Reading a minibinder interface, substitution by substitution

The target, a bacterial DUF3575 domain-containing protein: MKCLWVILFVIPLFAQDINKHNISLGMFDDKTGISFIGYSYNIRQTEMDEFFIGAGTMIMGFTGSAGWKHYYKKSKLSFYSVLLGQGFMHFGGSGFMPTVALGAEYNLTKSTQVKFGFFGGIHLGGTSGESGDDIGGFPFIGLSRKF

The starting binder, a 77-residue minibinder: MEEIFRAFRRIKRRILRRFRHDPRLHRALRLLLDGIEIGMHLQYDYFMAPDRPPGHARRVRARFYRRFRRIVRRFLA

The predicted pose of the binder on its target:
Amino acid sequence: MKCLWVILFVIPLFAQDINKHNISLGMFDDKTGISFIGYSYNIRQTEMDEFFIGAGTMIMGFTGSAGWKHYYKKSKLSFYSVLLGQGFMHFGGSGFMPTVALGAEYNLTKSTQVKFGFFGGIHLGGTSGESGDDIGGFPFIGLSRKF
Amino acid sequence: MEEIFRAFRRIKRRILRRFRHDPRLHRALRLLLDGIEIGMHLQYDYFMAPDRPPGHARRVRARFYRRFRRIVRRFLA
Repeated sequence: MKCLWVILFVIPLFAQDINKHNISLGMFDDKTGISFIGYSYNIRQTEMDEFFIGAGTMIMGFTGSAGWKHYYKKSKLSFYSVLLGQGFMHFGGSGFMPTVALGAEYNLTKSTQVKFGFFGGIHLGGTSGESGDDIGGFPFIGLSRKF
Repeated sequence: MEEIFRAFRRIKRRILRRFRHDPRLHRALRLLLDGIEIGMHLQYDYFMAPDRPPGHARRVRARFYRRFRRIVRRFLA
């Protein structure tokens, strides 16, 4: 029970850090991958790490994702990396793409960020895009809001 | 498929017209919306194309980067 009391006193001090839900809009996203509108949930977060699951939209399909976001510096302009596994399903088929991202996050407000960076990965399996030697990357640029 | 792209371009034009009197915001929104549009083309060409001749992935990626470089140059200009 003593650990519960410590948690109760600490929770108010981290109120803005307990926002675990995130909505994003942009040209792809660090947490939801090849998507334009995404939602993610931090199933665990610490000061510098977020472990999350996410879902996003494609033009005629959707993505599902899980991963780990690690901040190297948290300030008005933060730098981070993400290790992501994304699966996607669309009219042309389905697939899976493990990815690594490096990015920056500018805090417009406590809850709203501009994110930009670059991710690269390997397109594995499925009924589409089987040229496995294409390890090229994709930039991402977007907005996100925590709540 | 072309109807989805036309609908998005219509939405993009409406948004950009709404904020045309704020140059900084208009520039940022153009980058974001143009980025989404070329991202939609990448998704269609890379993942949803019915025909995949040799070198298709490289050509689609090259086209995407060419478009992306253009929109970034416009934003920085």

The site is largely hydrophobic, formed by target strands bearing Met27, Phe36, Phe138 and Ile141 and loops bearing Phe28, Ile59 and Met60. The binder meets it mainly with its second and third helices. Every structure and outcome here is computed, and none has been tested experimentally. Each design is compared with the incumbent, the best so far.

Would L31K/L32K/I36Q/R61F count as predicted affinity maturation? In the second helix, Leu31, Leu32 and Ile36 cover target Ile141, Leu143, Leu25, Gly26 and Phe36; third-helix Arg61 forms a salt bridge with target Asp134.

Prediction: No, affinity erodes sharply, and no reliable pose emerges. Polar groups facing greasy strands and the forfeited salt bridge are both plausible causes.

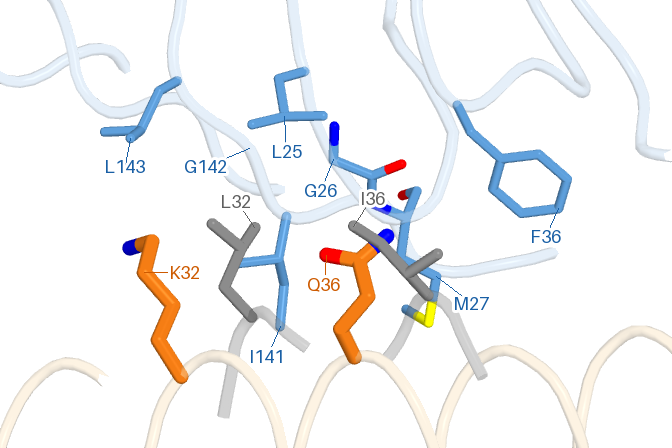
I36Q and L32K, overlaid on the starting pose near target Leu25, Phe36 and Leu143, with old side chains gray, new ones orange and target residues blue. Dashes in these pictures mark polar contacts in a single prediction; some don't hold up in repeat predictions, and the text doesn't count them.

Should L31F/Q43L/F47Y/Y65W make the binder stick better? Leu31 touches target Ile141, and Phe47 target His90 and His123. Gln43 hydrogen-bonds to the target backbone at Ile34 and Ile59, as third-helix Tyr65 does at Gly137.

Prediction: Yes, binding improves, making this the incumbent. Leu43 nestles among target Phe28, Ile34, Phe36 and Met58, and Tyr47 hydrogen-bonds to target His123. Phe31 and Trp65 retain target Ile141 and Pro139, respectively. Leucine plausibly suits its oily pocket, but no substitution can be credited alone.

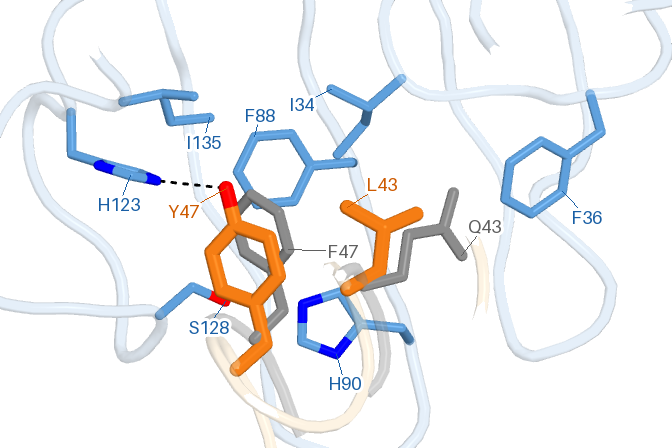
F47Y and Q43L with target Ile34, Phe36, His90 and His123.

Good or bad for predicted binding: M40D? Second-helix Met40 rests against target Phe36 and Ile59.

Prediction: Very bad, with no dependable pose. Burying a carboxylate against these hydrophobic residues probably costs too much.

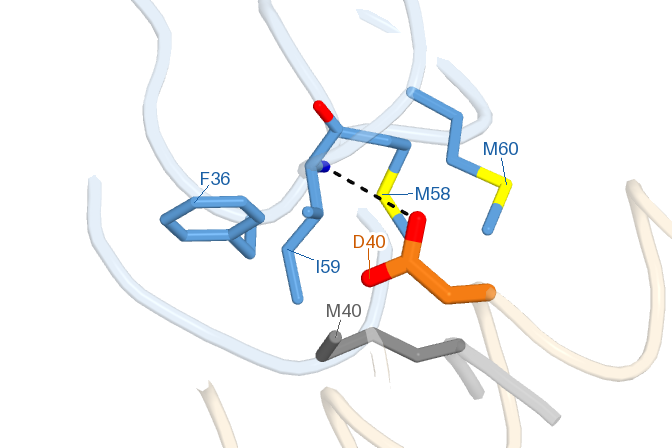
M40D with target Phe36, Met58, Ile59 and Met60.

True or false: I4V weakens predicted binding. First-helix Ile4 only grazes target Ile59 and Phe91.

Prediction: False; binding hardly shifts, and the incumbent stays. Valine still brushes target Ile59, so there was probably little to lose.

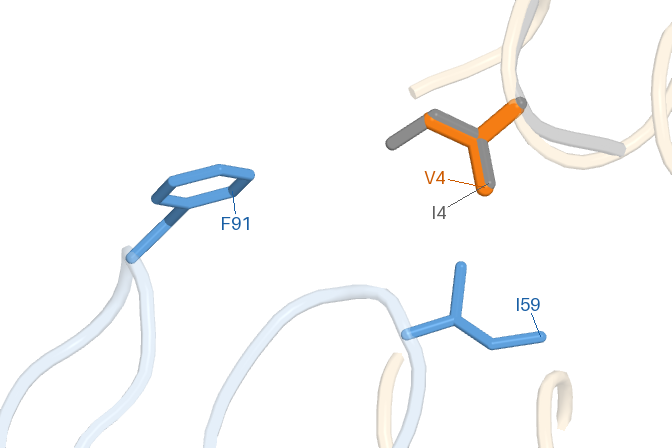
I4V with target Ile59 and Phe91.

Is I4S, at that same lightly touching isoleucine, expected to mature affinity?

Prediction: No, affinity stays flat. Serine makes no lasting target contact, which suggests this position contributes little.

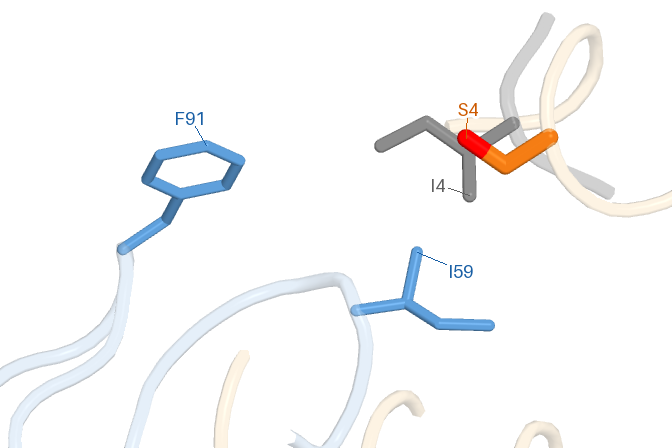
I4S with target Ile59 and Phe91.

Should M48Y tighten the binder's hold? Second-helix Met48 lies against target Met60 and Phe91.

Prediction: No, binding becomes much worse. Tyrosine keeps those neighbours and hydrogen-bonds to target His90 and the backbone of Phe91 and Gly92. Yet binder Ile36, Tyr46 and Tyr47 lose contacts, so the rigid ring may shift the helix. New hydrogen bonds guarantee nothing.

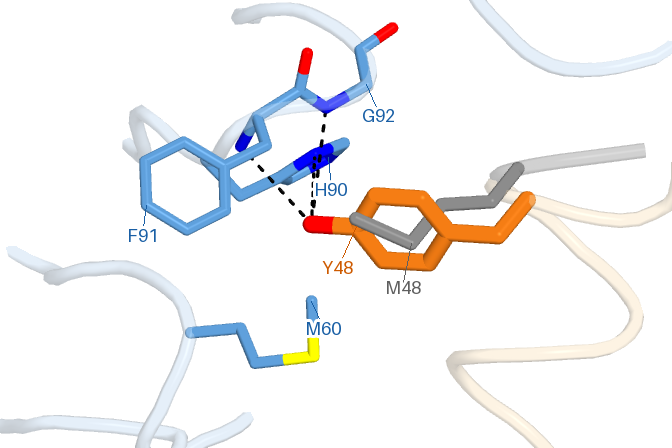
M48Y with target Met60, His90, Phe91 and Gly92.

Good or bad in the model: M1R/F8K/M40Y/Y47M? Terminal Met1 touches target Met60 and Phe91, while first-helix Phe8 has no steady partner. Met40 meets target Phe36 and Ile59, and Tyr47 hydrogen-bonds to target His123.

Prediction: Bad, by a wide margin. Arg1 and Lys8 hold nothing, Tyr40 adds target Met60, and Met47 loses target His123. That loss may matter, though the substitutions cannot be separated.

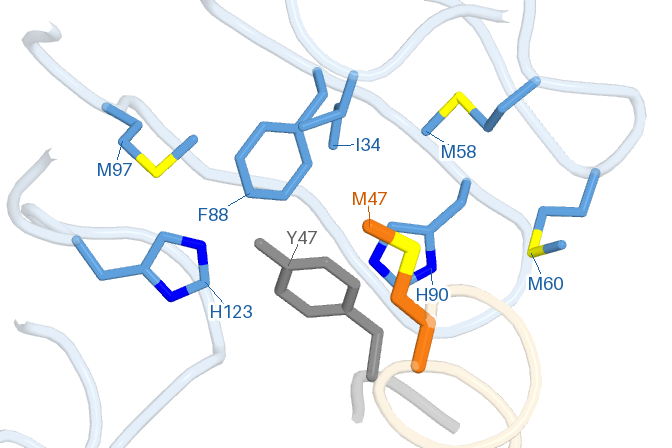
Y47M with target Met58, Phe88, His90 and His123.

True or false: F31M/I36L/L43A/F64Y lowers predicted affinity. Phe31 touches target Ile141, Ile36 target Leu25 and Phe36, and Leu43 fills its pocket. Third-helix Phe64 covers target Met27, Phe138 and Pro139.

Prediction: True, it falls steeply, and no pose is convincing. Alanine would leave the pocket largely empty, one possible cause among several.

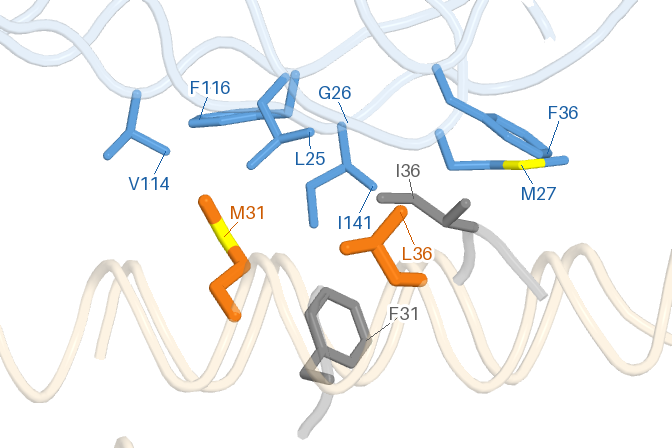
I36L and F31M with target Leu25, Phe36 and Ile141.

Would F5Y/L43F/Y46I/R61Q mature affinity in the model? First-helix Phe5 has no steady partner, and Leu43 occupies its pocket. Second-helix Tyr46 touches target His123 and hydrogen-bonds to target Asp133; Arg61 now leans on target Phe138.

Prediction: No, affinity erodes badly, leaving the pose uncertain. Phenylalanine may overfill the pocket, although losing the arginine could matter as much.

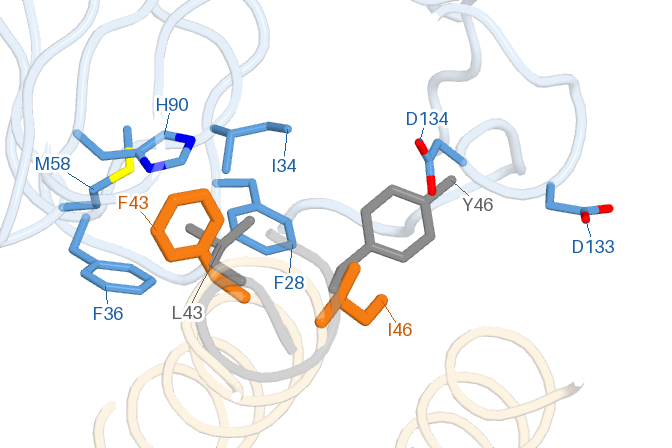
L43F and Y46I with target Phe28, Phe36, Met58 and Asp133.

Should G35L help the binder stick? Gly35, within the second helix, scarcely reaches target Met27.

Prediction: Yes, binding improves, and G35L joins the incumbent. Leucine contacts target Met27 and Ile141, and binder Phe68 regains target Ile141. It probably fills a hydrophobic gap, and leucine also favors a helix more than glycine does.

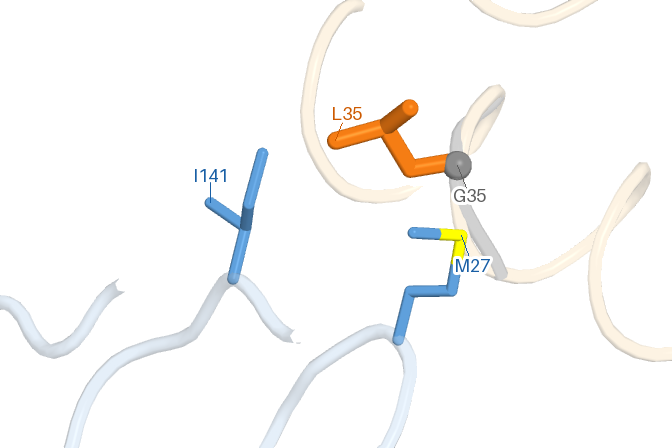
G35L with target Met27 and Ile141.

Good or bad for computed binding: L32F/I36M/Y46I/R52T? Leu32 and Ile36 cover target Leu25 and Gly26, Tyr46 bonds to target Asp133, and loop residue Arg52 skims target Gly129 and Glu130.

Prediction: Decidedly bad. Phe32 moves to target Gly142 and Leu143, Met36 loses target Gly26, and Ile46 and Thr52 lack steady partners. The fit against the strands may suffer despite staying hydrophobic.

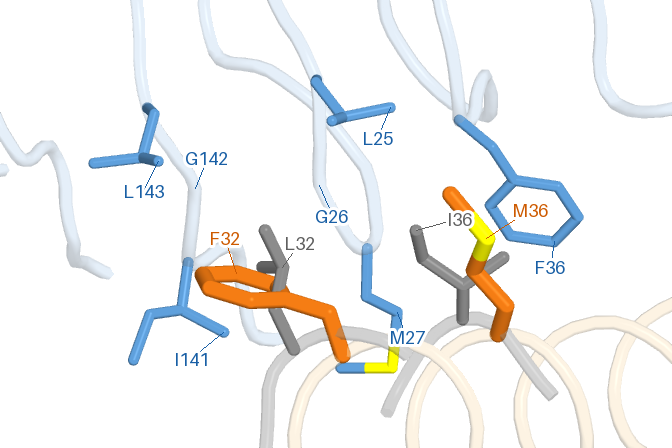
L32F and I36M with target Leu25, Gly26, Phe36 and Leu143.

True or false: G39Y/Y46V/M48S/A57N makes a weaker predicted binder. Second-helix Gly39 sits just off target Met27, Phe28 and Phe36. Tyr46 bonds to target Asp133, which third-helix Ala57 grazes, and Met48 touches target Met60, His90 and Phe91.

Prediction: True, far weaker, without a trustworthy pose. This glycine may have no room for a ring, though the other substitutions cloud the inference.

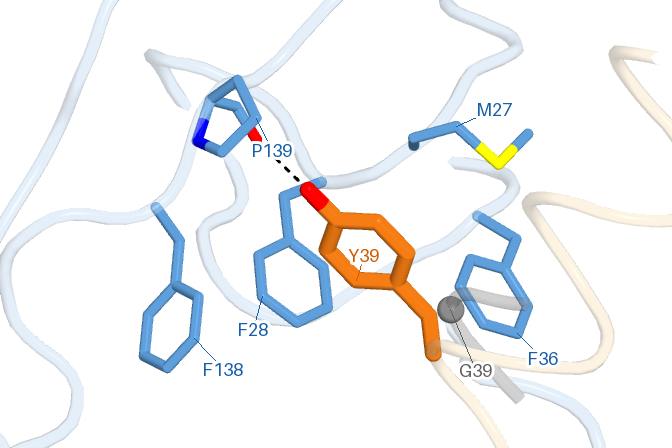
G39Y with target Met27, Phe28 and Phe36.

Is L35M/M40K/Y44Q/F68P expected to mature affinity? Leu35 and third-helix Phe68 share target Met27 and Ile141, while Met40 and its helix neighbour Tyr44 share target Met60.

Prediction: No, affinity drops heavily and no pose is secure. Lysine puts a charge where aspartate fared poorly, and proline may break the third helix.

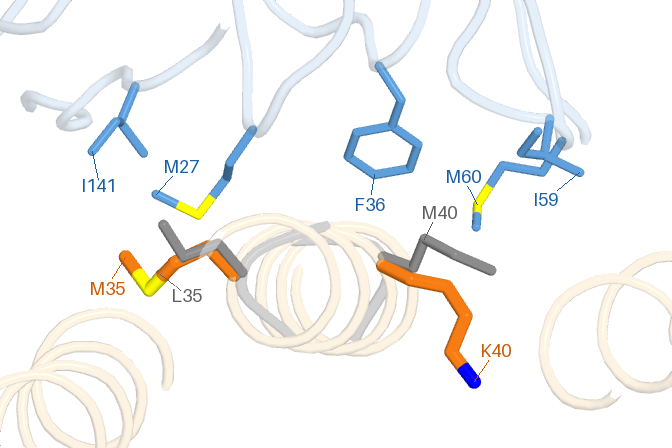
M40K and L35M with target Met27, Phe36, Ile59 and Ile141.

Should I4L improve the grip? Ile4 still just skirts target Ile59 and Phe91.

Prediction: No, binding stays roughly where it was, and isoleucine remains. Leucine settles against target Ile59 and Met60, while binder Tyr44 loses that methionine. Again the position seems peripheral.

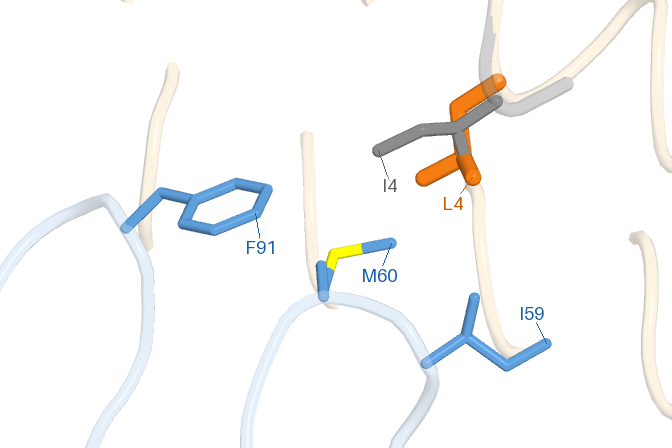
I4L with target Ile59, Met60 and Phe91.

Good or bad for modelled binding: M1Y/F5Y/I36V/Y47F? Met1 touches target Phe91, Phe5 grazes target Met60, Ile36 spans target Leu25, Gly26 and Phe36, and Tyr47 bonds to target His123.

Prediction: Very bad. Tyr1 meets target Met60, and Tyr5 nothing steadily. Val36 keeps only target Phe36, and Phe47 forfeits the hydrogen bond; either loss could contribute.

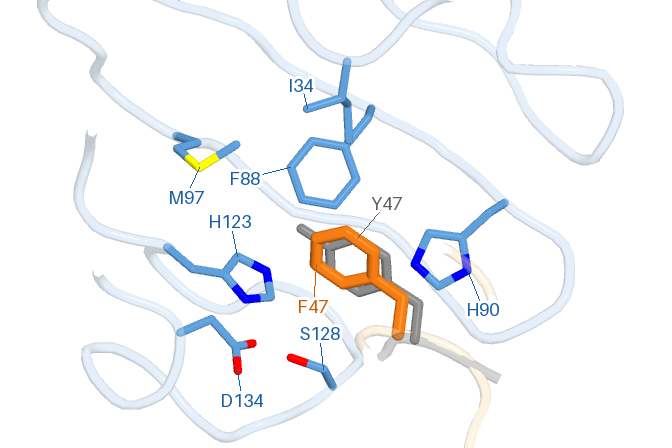
Y47F with target His90, His123 and Ser128.

True or false: L32I/I38F/L43I/F68L weakens computed binding. Leu32 covers target Leu25 and Gly26, second-helix Ile38 touches target Met27, Leu43 fills its pocket, and Phe68 spans target Met27, Pro139 and Ile141.

Prediction: True, and greatly. Ile43 keeps the pocket, but Ile32 loses target Gly26, and Phe38 and Leu68 only brush their partners. Shape apparently matters as well as greasiness.

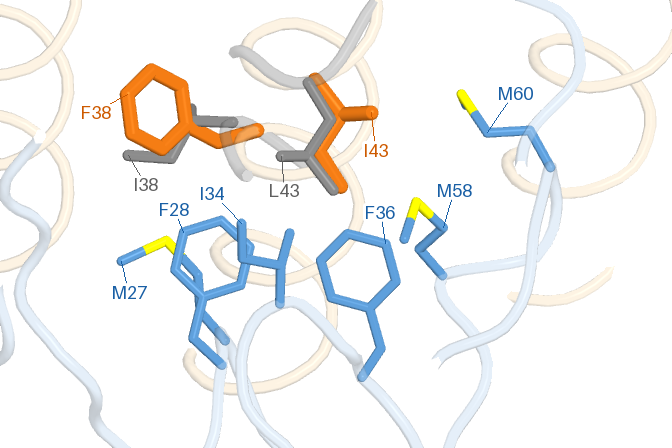
L43I and I38F with target Met27, Phe28, Phe36 and Met58.

Would Y46L count as predicted affinity maturation? Tyr46 touches target His123 and hydrogen-bonds to target Asp133.

Prediction: Yes, affinity matures, giving a new incumbent. Leu46 and binder Tyr47 both engage target Phe138, though Tyr47 leaves target Ile34, Phe88 and His90. Hydrophobic contact here may outweigh the hydrogen bond. Isoleucine and valine appeared here only within much poorer combinations, so their own effects are unknown.

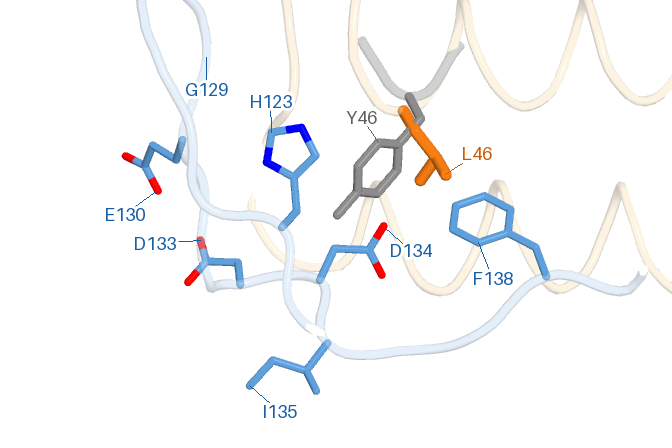
Y46L with target His123, Asp133 and Phe138.

Should R61A make the binder stick better? Arg61 now hydrogen-bonds to the backbone of target Gly137.

Prediction: No, binding becomes far worse. Alanine has no lasting target contact, suggesting that arginine anchors the third helix. The earlier designs replacing it also fared poorly.

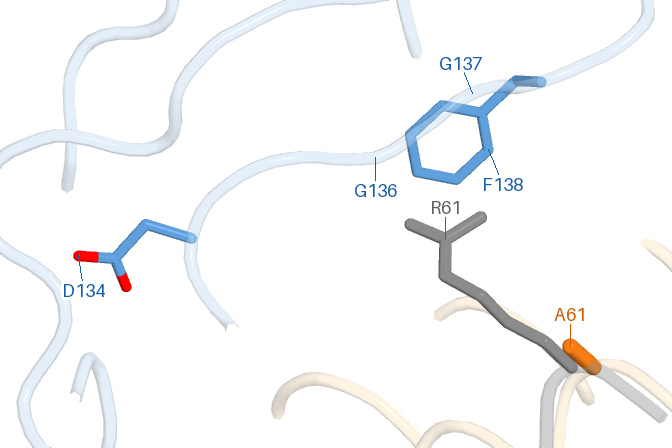
R61A with target Asp134, Gly137 and Phe138.

The best design carries L31F/G35L/Q43L/Y46L/F47Y/Y65W and is predicted to bind far better than the start, with a confidently modelled interface: MEEIFRAFRRIKRRILRRFRHDPRLHRALRFLLDLIEIGMHLLYDLYMAPDRPPGHARRVRARFWRRFRRIVRRFLA

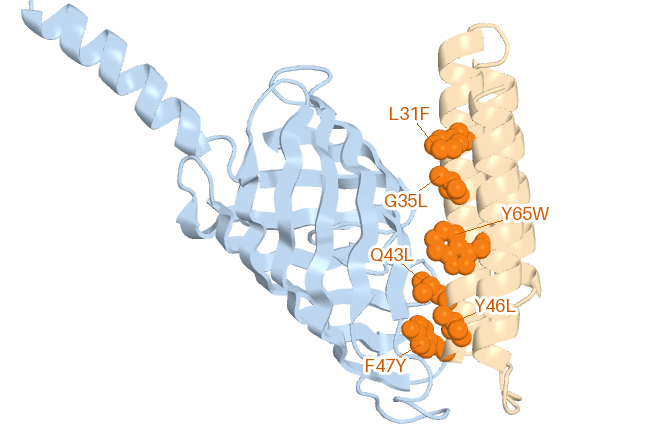
The final complex, target pale blue and binder pale orange, with side chains that differ from the start as orange spheres.

What does this target want? The predictions favor a closely fitted hydrophobic face on the second helix. Single substitutions support Leu35 against target Met27 and Ile141, Leu46 against target Phe138, Met40 against target Phe36 and Ile59, and flexible Met48 beside target Met60. They also support third-helix Arg61 reaching the target backbone.

With less certainty, the predictions favor Leu43 in the pocket, Tyr47 beside target His123, aliphatic Leu32, Ile36 and Ile38 along the strands, and aromatic Phe31, Phe64, Trp65 and Phe68 over the target's Met27, Pro139 and Ile141 patch. Binder position 4 is tolerant. The predictions argue against charge on the hydrophobic face, tyrosine at binder position 48, shortening Arg61 and, tentatively, bulk at Gly39 or proline within a helix.